Side-chain swaps in a minibinder against an archaeal universal stress protein

The target is a universal stress protein from a Candidatus Bathyarchaeota archaeon.

Target sequence: MKPLHKGARILIPISNFIDREKVAKALDAVSTPETHSIVLLHVIEAPSLTSPVDASYFKGEVEAAAGKLEGIAEWIRRQGYKVEVKVLVARDVAEGIVEESNRGGYRIILMMKRRIRGGLSKLLHRSVSEKVIRSTKAMVLTFLVEHERKLQK

Starting binder sequence: MVKFLKREKDEDGIYIQIYQIDEDEYAIVSFRPADEDEDEDDEDALPFPRFRREGDRIVLTFAETIEELEE

Computed backbone of the complex, before any changes:
Amino acid sequence: MKPLHKGARILIPISNFIDREKVAKALDAVSTPETHSIVLLHVIEAPSLTSPVDASYFKGEVEAAAGKLEGIAEWIRRQGYKVEVKVLVARDVAEGIVEESNRGGYRIILMMKRRIRGGLSKLLHRSVSEKVIRSTKAMVLTFLVEHERKLQK
Amino acid sequence: MVKFLKREKDEDGIYIQIYQIDEDEYAIVSFRPADEDEDEDDEDALPFPRFRREGDRIVLTFAETIEELEE
Repeated sequence: MKPLHKGARILIPISNFIDREKVAKALDAVSTPETHSIVLLHVIEAPSLTSPVDASYFKGEVEAAAGKLEGIAEWIRRQGYKVEVKVLVARDVAEGIVEESNRGGYRIILMMKRRIRGGLSKLLHRSVSEKVIRSTKAMVLTFLVEHERKLQK
Repeated sequence: MVKFLKREKDEDGIYIQIYQIDEDEYAIVSFRPADEDEDEDDEDALPFPRFRREGDRIVLTFAETIEELEE
């Protein structure tokens, strides 16, 4: 296979807090609409998930999340990309991302995180990204954006 | 505008590269390099990623060796 990721899919996990402009900037750094198709993924965290029946109890939440993701997907599609929306229920977010990554054969996982106080290496050791990086064959790109400083003293 | 800051290799052989892509923005690239000598890796070897500036864009590009990333 050539080193270029032509024809591959990019997985973009989306949290409840999303900066669409930052996602678009990150996506443009790694792809063009002609090169890759996009999968937006949201993981609903259900720590007590134990059976397929439990998953059916989240149908309303799944539909609501898919609706929000579809709004983001339409915005990205207007930039020319082919975009698919997926919602999963898993015991934790990292587990859901890893499961989808391994199932879907993705070459790139594009993650967005807010930068928190402390060194950059602290983020690497204690984040969802660390769990994903250790458990996937995909290349993981994590974009760290500065959060607005607190306004209080 | 794009500045390479650091490269680490963890105990599992995963490379972690940190770039500053704007004044307040950073990117972390994590990958497992293929070993050219391993038969099981020869079909889909992943190249060595780096961020570069091309014109007024920041793009992910790929080198064939880890040493080329340093250029």

All structures here are computed, and each effect rests on a prediction model's score for the interface rather than on a measurement.

The first trial changes the binder's aspartate 22 to glutamate and phenylalanine 62 to tyrosine. Asp22, on the second strand, grazes target Lys25, while Phe62, on the fifth, rests against target Met139. Predicted binding is essentially unchanged, so the starting design remains the parent, the best design so far. Glu22 finds no lasting partner, and Tyr62 keeps the methionine contact, probably because the aromatic ring is preserved.

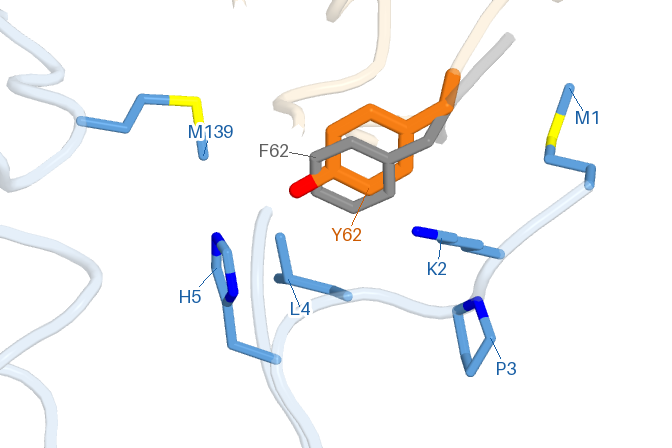
Phenylalanine 62 to tyrosine near target Met139 and Leu4, with the old side chain gray, the new one orange and target residues blue. These views use one predicted model apiece and draw its polar contacts as dashes; only those that persist from model to model count as bonds in the text.

Trial 2 swaps valine 29 to tyrosine and leucine 60 to phenylalanine. Val29, on the binder's third strand, lies against target Met139 and Leu141. Leu60, on the fifth, touches target Val30 and Met139 and forms a backbone hydrogen bond with target Ala29. The variant is predicted to bind far worse, and the model cannot place it reliably. Either ring may be too bulky for this hydrophobic patch.

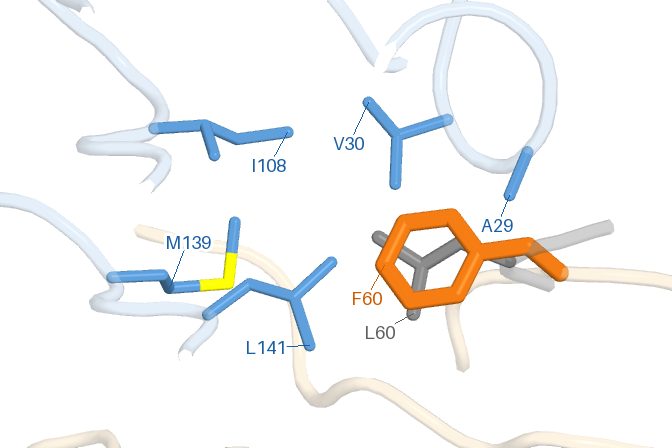
Leucine 60 to phenylalanine, with target Ala29, Val30, Met139 and Leu141.

Trial 3 takes isoleucine 28 to threonine and valine 59 to threonine. On the third strand, Ile28 contacts target Leu124 and Leu144 and pairs its backbone with target Thr142. Val59, on the fifth, only brushes target Ala29. These swaps are expected to reduce affinity. Thr59 keeps its light contact and Thr28 its backbone bond, but both leucine contacts disappear. A shorter, more polar side chain at 28 probably covers that nonpolar surface poorly.

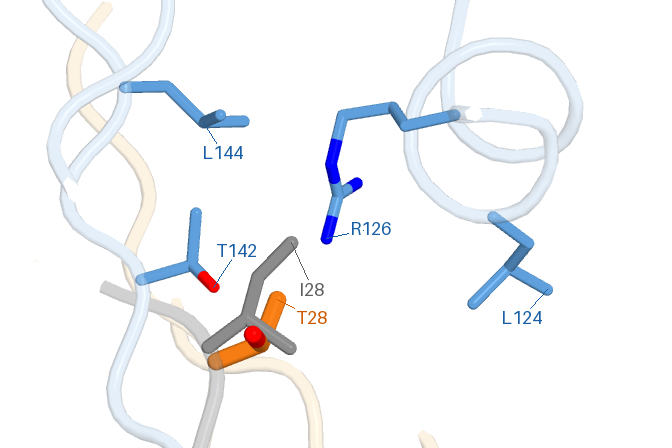
Isoleucine 28 to threonine, with target Leu124, Thr142 and Leu144.

In trial 4, isoleucine 16 to arginine accompanies valine 59 to glutamine. The binder's Ile16 reaches target Leu124 from the second strand, and Val59 sits at the edge of target Ala29. The score is about level, and the parent stays. Arg16 still touches the leucine and adds a salt bridge to target Glu130, but it also approaches the positive target Arg134, so attraction and repulsion may cancel. Gln59 meets target Met1.

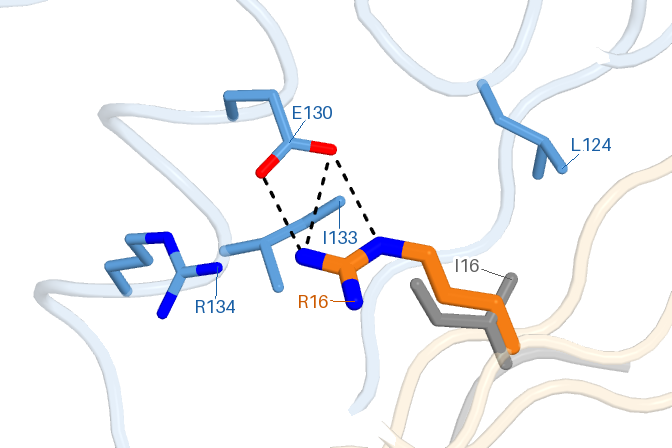
Isoleucine 16 to arginine, with target Leu124, Glu130 and Arg134.

Trial 5 changes two neighbors on the third strand, alanine 27 to leucine and isoleucine 28 to leucine. Ala27 faces target Phe143, and Ile28 covers target Leu124 and Leu144. Predicted binding hardly moves, and neither swap is kept. Leu28 preserves the isoleucine's contacts, as suits a side chain of the same size and character. Leu27 additionally reaches target Leu141, but the binder's Phe51 shifts from target Phe143 to Leu141 and its Phe62 leaves target Met139, suggesting that the packing is mostly redistributed.

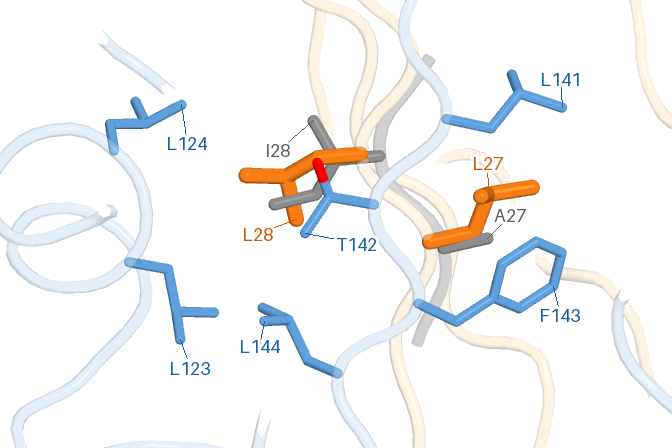
Isoleucine 28 to leucine and alanine 27 to leucine, with target Leu124, Leu141, Phe143 and Leu144.

Trial 6 pairs valine 29 to tyrosine with leucine 46 to lysine. Val29 sits against target Met139 and Leu141, whereas Leu46, in a binder loop, skims target Arg107. The variant is far inferior by the score and has no trustworthy docked structure. Lysine near arginine could be unfavorable, but Tyr29 is common to this trial and trial 2, making crowding at 29 the simpler inference.

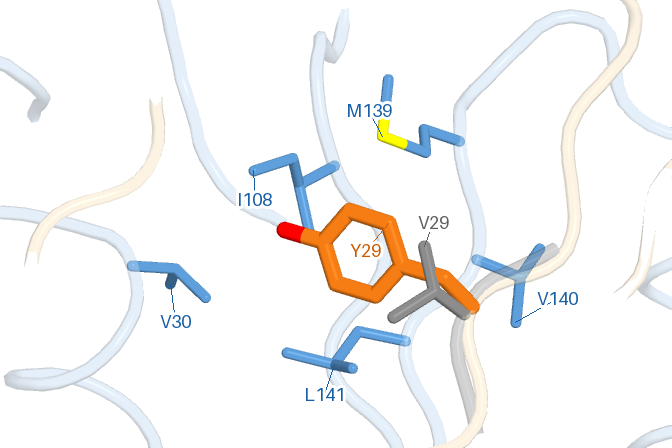
Valine 29 to tyrosine, with target Val30, Ile108, Met139 and Leu141.

Trial 7 swaps valine 29 to alanine and leucine 46 to glycine, again altering the contacts with target Met139 and Leu141 and the faint one with target Arg107. This design is predicted to bind better and becomes the parent. Ala29 only lightly touches target Val140 and Leu141, and Gly46 has no regular partner. Elsewhere, the binder's Phe31 gains target Met139, its Ile14 gains target Arg134 and its Leu60 gains target Leu4. A smaller residue at 29 may let nearby side chains settle onto the target, although the more flexible loop could also contribute.

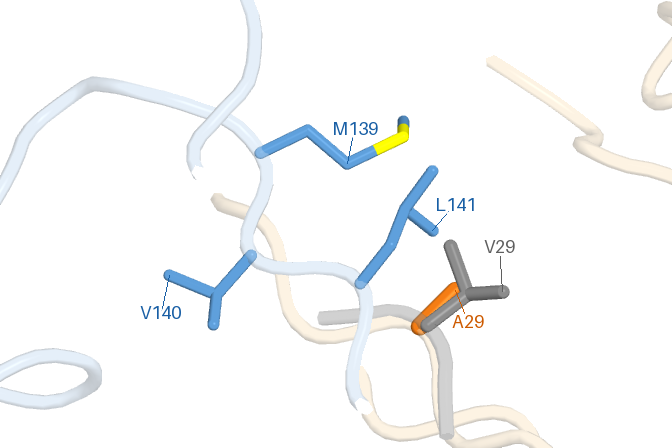
Valine 29 to alanine, with target Met139, Val140 and Leu141.

Trial 8 changes isoleucine 28 to asparagine and alanine 29 to aspartate. In the parent, Ile28 lies on target Leu124 and Leu144, with Ala29 close to target Val140 and Leu141. Predicted binding is sharply reduced, and the binder's placement becomes uncertain. Burying an amide and a charge among nonpolar side chains would cost them their contact with water, which is a likely explanation.

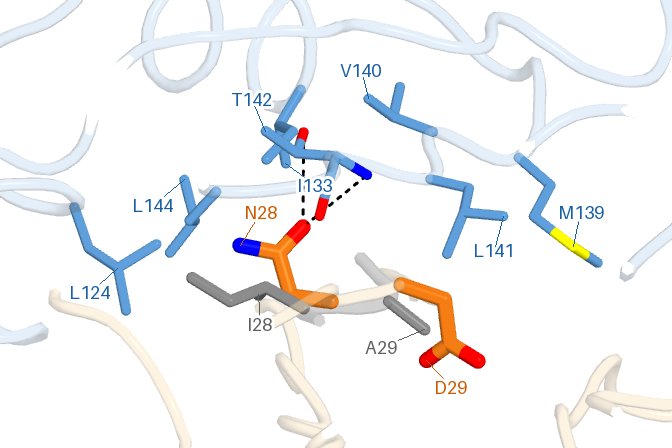
Isoleucine 28 to asparagine and alanine 29 to aspartate, with target Leu124, Met139, Leu141 and Leu144.

Trial 9 combines tyrosine 15 to tryptophan with serine 30 to asparagine. Tyr15, on the second strand, has no consistent target contact. Ser30, on the third, touches target Ile133 and pairs its backbone with target Val140. Expected affinity is about the same, so the parent is retained. Trp15 stays out of the interface and Asn30 repeats the serine's contacts, which fits the neutral result.

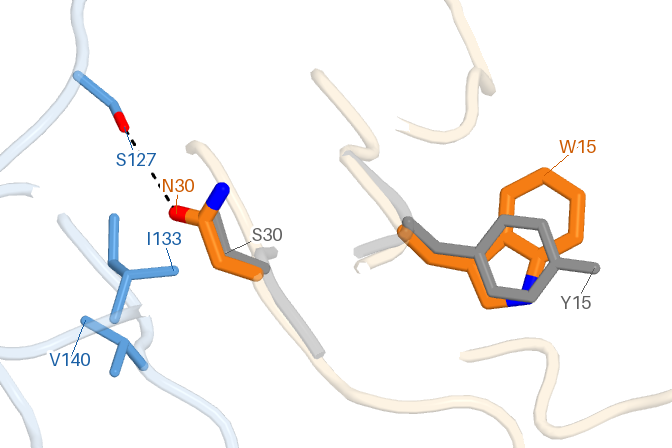
Serine 30 to asparagine and tyrosine 15 to tryptophan, with target Ser127, Ile133 and Val140.

Trial 10 joins serine 30 to asparagine with isoleucine 58 to proline. Ser30 meets target Ile133 and Val140, while Ile58, on the fifth strand, grazes target Asp28 and Ala29. The pair is expected to enhance affinity, and both swaps pass into the new parent. Asn30 keeps the serine's contacts, and Pro58 brushes only the alanine. The binder's Phe51 gains target Leu141, but its Ile28 leaves target Leu124 and its Arg57 loses a salt bridge to target Asp28, so contacts do not readily explain the gain. Since Asn30 brought no benefit in trial 9, proline's rigidity may matter, alone or together with it.

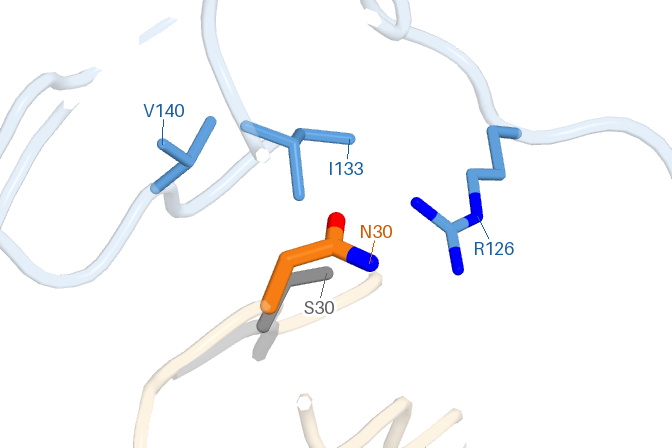
Serine 30 to asparagine, with target Arg126, Ile133 and Val140.

Trial 11 swaps phenylalanine 4 to serine, on the first strand, and isoleucine 16 to threonine, on the second. Neither old residue touches the target steadily in this parent. The variant is inferior by the score. Ser4 remains without a partner and Thr16 just reaches target Leu124. The interface offers no clear cause, though losing two hydrophobic side chains might loosen the binder's own fold.

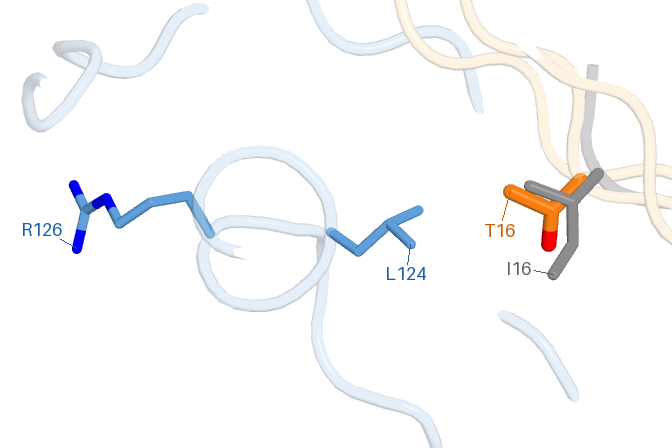
Isoleucine 16 to threonine, with target Leu124 and Arg126.

In trial 12, isoleucine 28 to valine comes with arginine 57 to tyrosine. Ile28 rests on target Leu144, and Arg57, on the fifth strand, hydrogen-bonds to the backbone of target Asp28. Predicted binding is reduced. Val28 keeps the backbone bond to target Thr142 but, one carbon shorter, loses the leucine, and Tyr57 makes no stable contact. Either loss could be responsible.

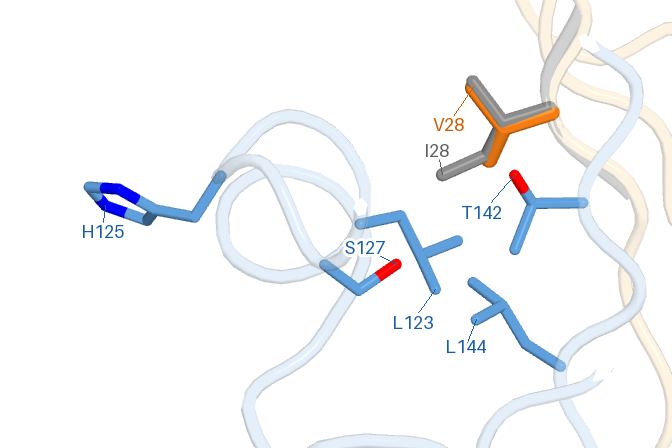
Isoleucine 28 to valine, with target Leu123, Thr142 and Leu144.

Trial 13 takes isoleucine 14 to proline and phenylalanine 31 to arginine. Ile14, on the second strand, contacts target Ile133 and Arg134, and Phe31, on the third, covers target Met139. The design is predicted to bind worse. Pro14 retains only Ile133, and Arg31 leaves the methionine. Target Arg134 also loses its salt bridge with the binder's Asp12 and its backbone's hydrogen bond with the binder's Arg32. Proline may distort the strand, while a charged side chain is a poor substitute for a ring on methionine.

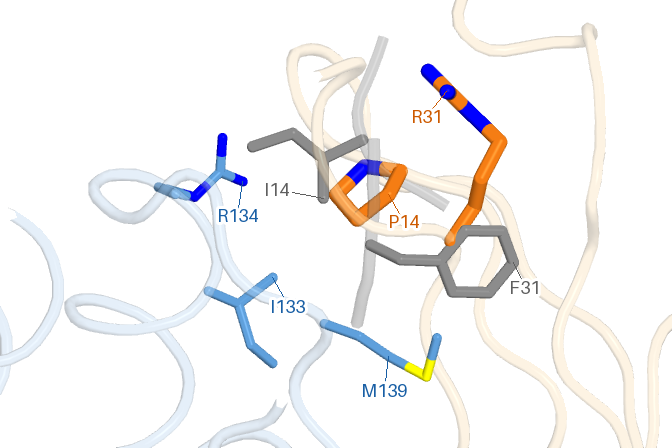
Isoleucine 14 to proline and phenylalanine 31 to arginine, with target Ile133, Arg134 and Met139.

Trial 14 returns asparagine 30 to serine and changes leucine 60 to isoleucine. Asn30 meets target Ile133 and Val140, and Leu60 meets target Ala29 and Val30. The swaps are expected to reduce affinity. All these contacts survive, and Ile60 even adds target Leu141, so the cause is unclear. Isoleucine's different branching may fit less well, or Asn30 may matter in this background.

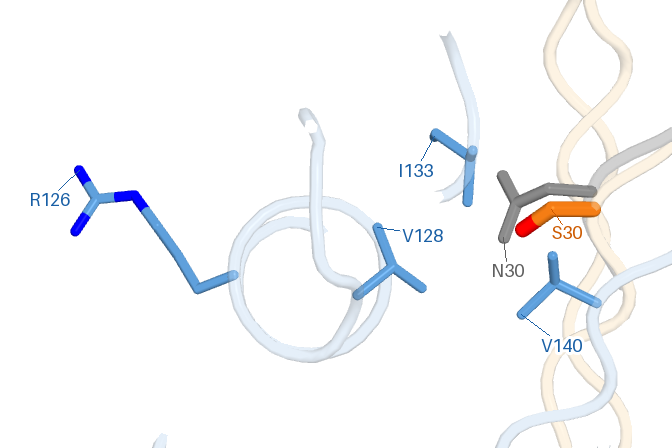
Asparagine 30 to serine, with target Arg126, Ile133 and Val140.

Trial 15 swaps phenylalanine 31 to aspartate and valine 59 to serine. Phe31 lies over target Met139, and Val59 has only marginal contact with target Ala29. The variant is predicted to bind much worse, with no dependable arrangement of the complex. As in trial 13, a charge replaces the ring at 31, suggesting that the methionine needs a nonpolar partner, though Ser59 may also weaken its strand.

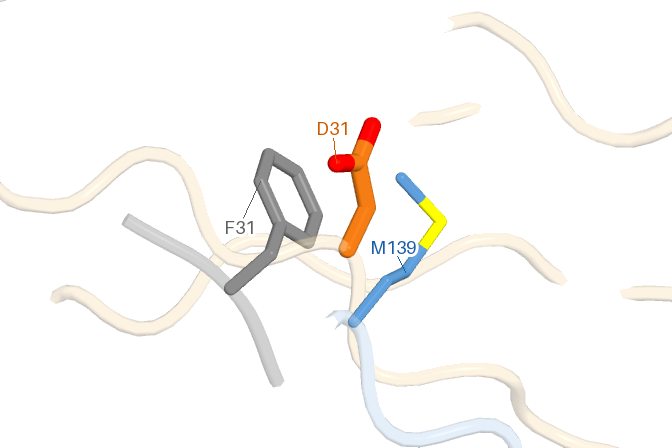
Phenylalanine 31 to aspartate, with target Met139.

Trial 16 pairs isoleucine 16 to threonine with isoleucine 66 to glutamate, in the binder's helix. Neither isoleucine has a persistent target contact. Predicted binding falls. The new residues also lack partners, and salt bridges gained from binder Asp22 to target Lys25 and binder Arg57 to target Asp28 do not rescue the design. Thr16 is shared with trial 11, so it may carry an indirect cost that the contacts do not reveal.

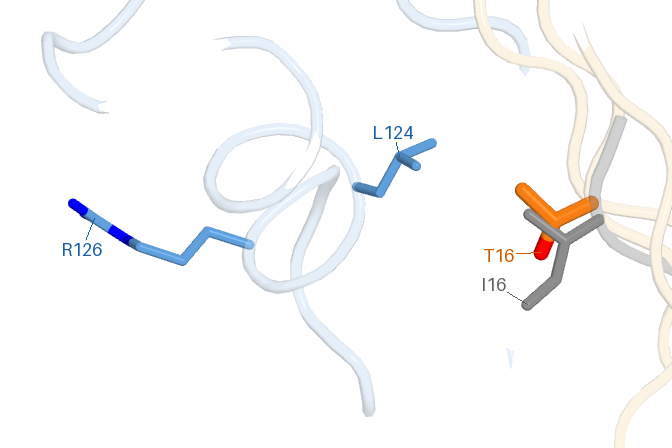
Isoleucine 16 to threonine, with target Leu124 and Arg126.

Trial 17 changes glutamate 25 to valine and isoleucine 28 to tyrosine, both on the third strand. Glu25 forms a salt bridge with target Lys25, and Ile28 contacts target Leu144 and Thr142. The variant is inferior by the score. Tyr28 keeps both contacts, while Val25 gives up the salt bridge and only skims target Leu144 and Val145. The lost charge pair is a plausible cause, but a poor fit of the larger ring cannot be excluded.

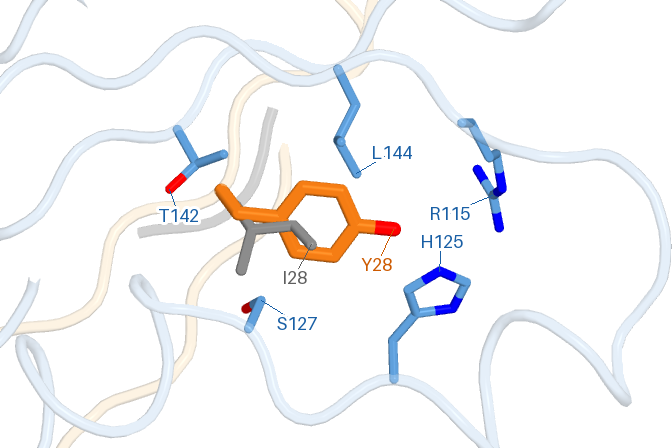
Isoleucine 28 to tyrosine, with target Arg115, Thr142 and Leu144.

The best design overall comes from trial 10 and carries valine 29 to alanine, serine 30 to asparagine, leucine 46 to glycine and isoleucine 58 to proline. It is predicted to bind far better than the start, and its interface is modelled with confidence.

Final binder sequence: MVKFLKREKDEDGIYIQIYQIDEDEYAIANFRPADEDEDEDDEDAGPFPRFRREGDRPVLTFAETIEELEE

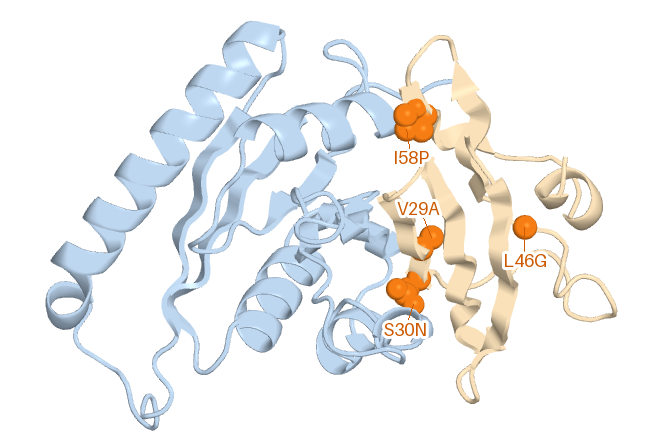
The whole final complex, with the target pale blue, the binder pale orange and the side chains that differ from the start as orange spheres.

Against this target, the predictions favor a binder strand paired with the target's own, through backbone hydrogen bonds from binder positions 24, 26, 28 and 30 to target Glu146, Leu144, Thr142 and Val140. Along it, they favor isoleucine or leucine at 28 against target Leu144, a small nonpolar residue at 29, and phenylalanine at 31 over target Met139. Asparagine at 30 and proline at 58 are favored as a pair.

Around this strand, the best model places binder Ile14 on target Ile133, Tyr26 on target Arg115 and Leu144, Ile21, Ala27 and Phe51 on target Phe143, and Leu60 on target Val30. Polar contacts line the rim: binder Asp10 and Asp12 with target Arg134, binder Glu25 with target Lys25, and binder Arg57 with the backbone of target Asp28. Although the swaps were all tested in pairs, the predictions argue against tyrosine at 29, charges at 29 or 31, shorter or polar side chains at 28, and threonine at 16.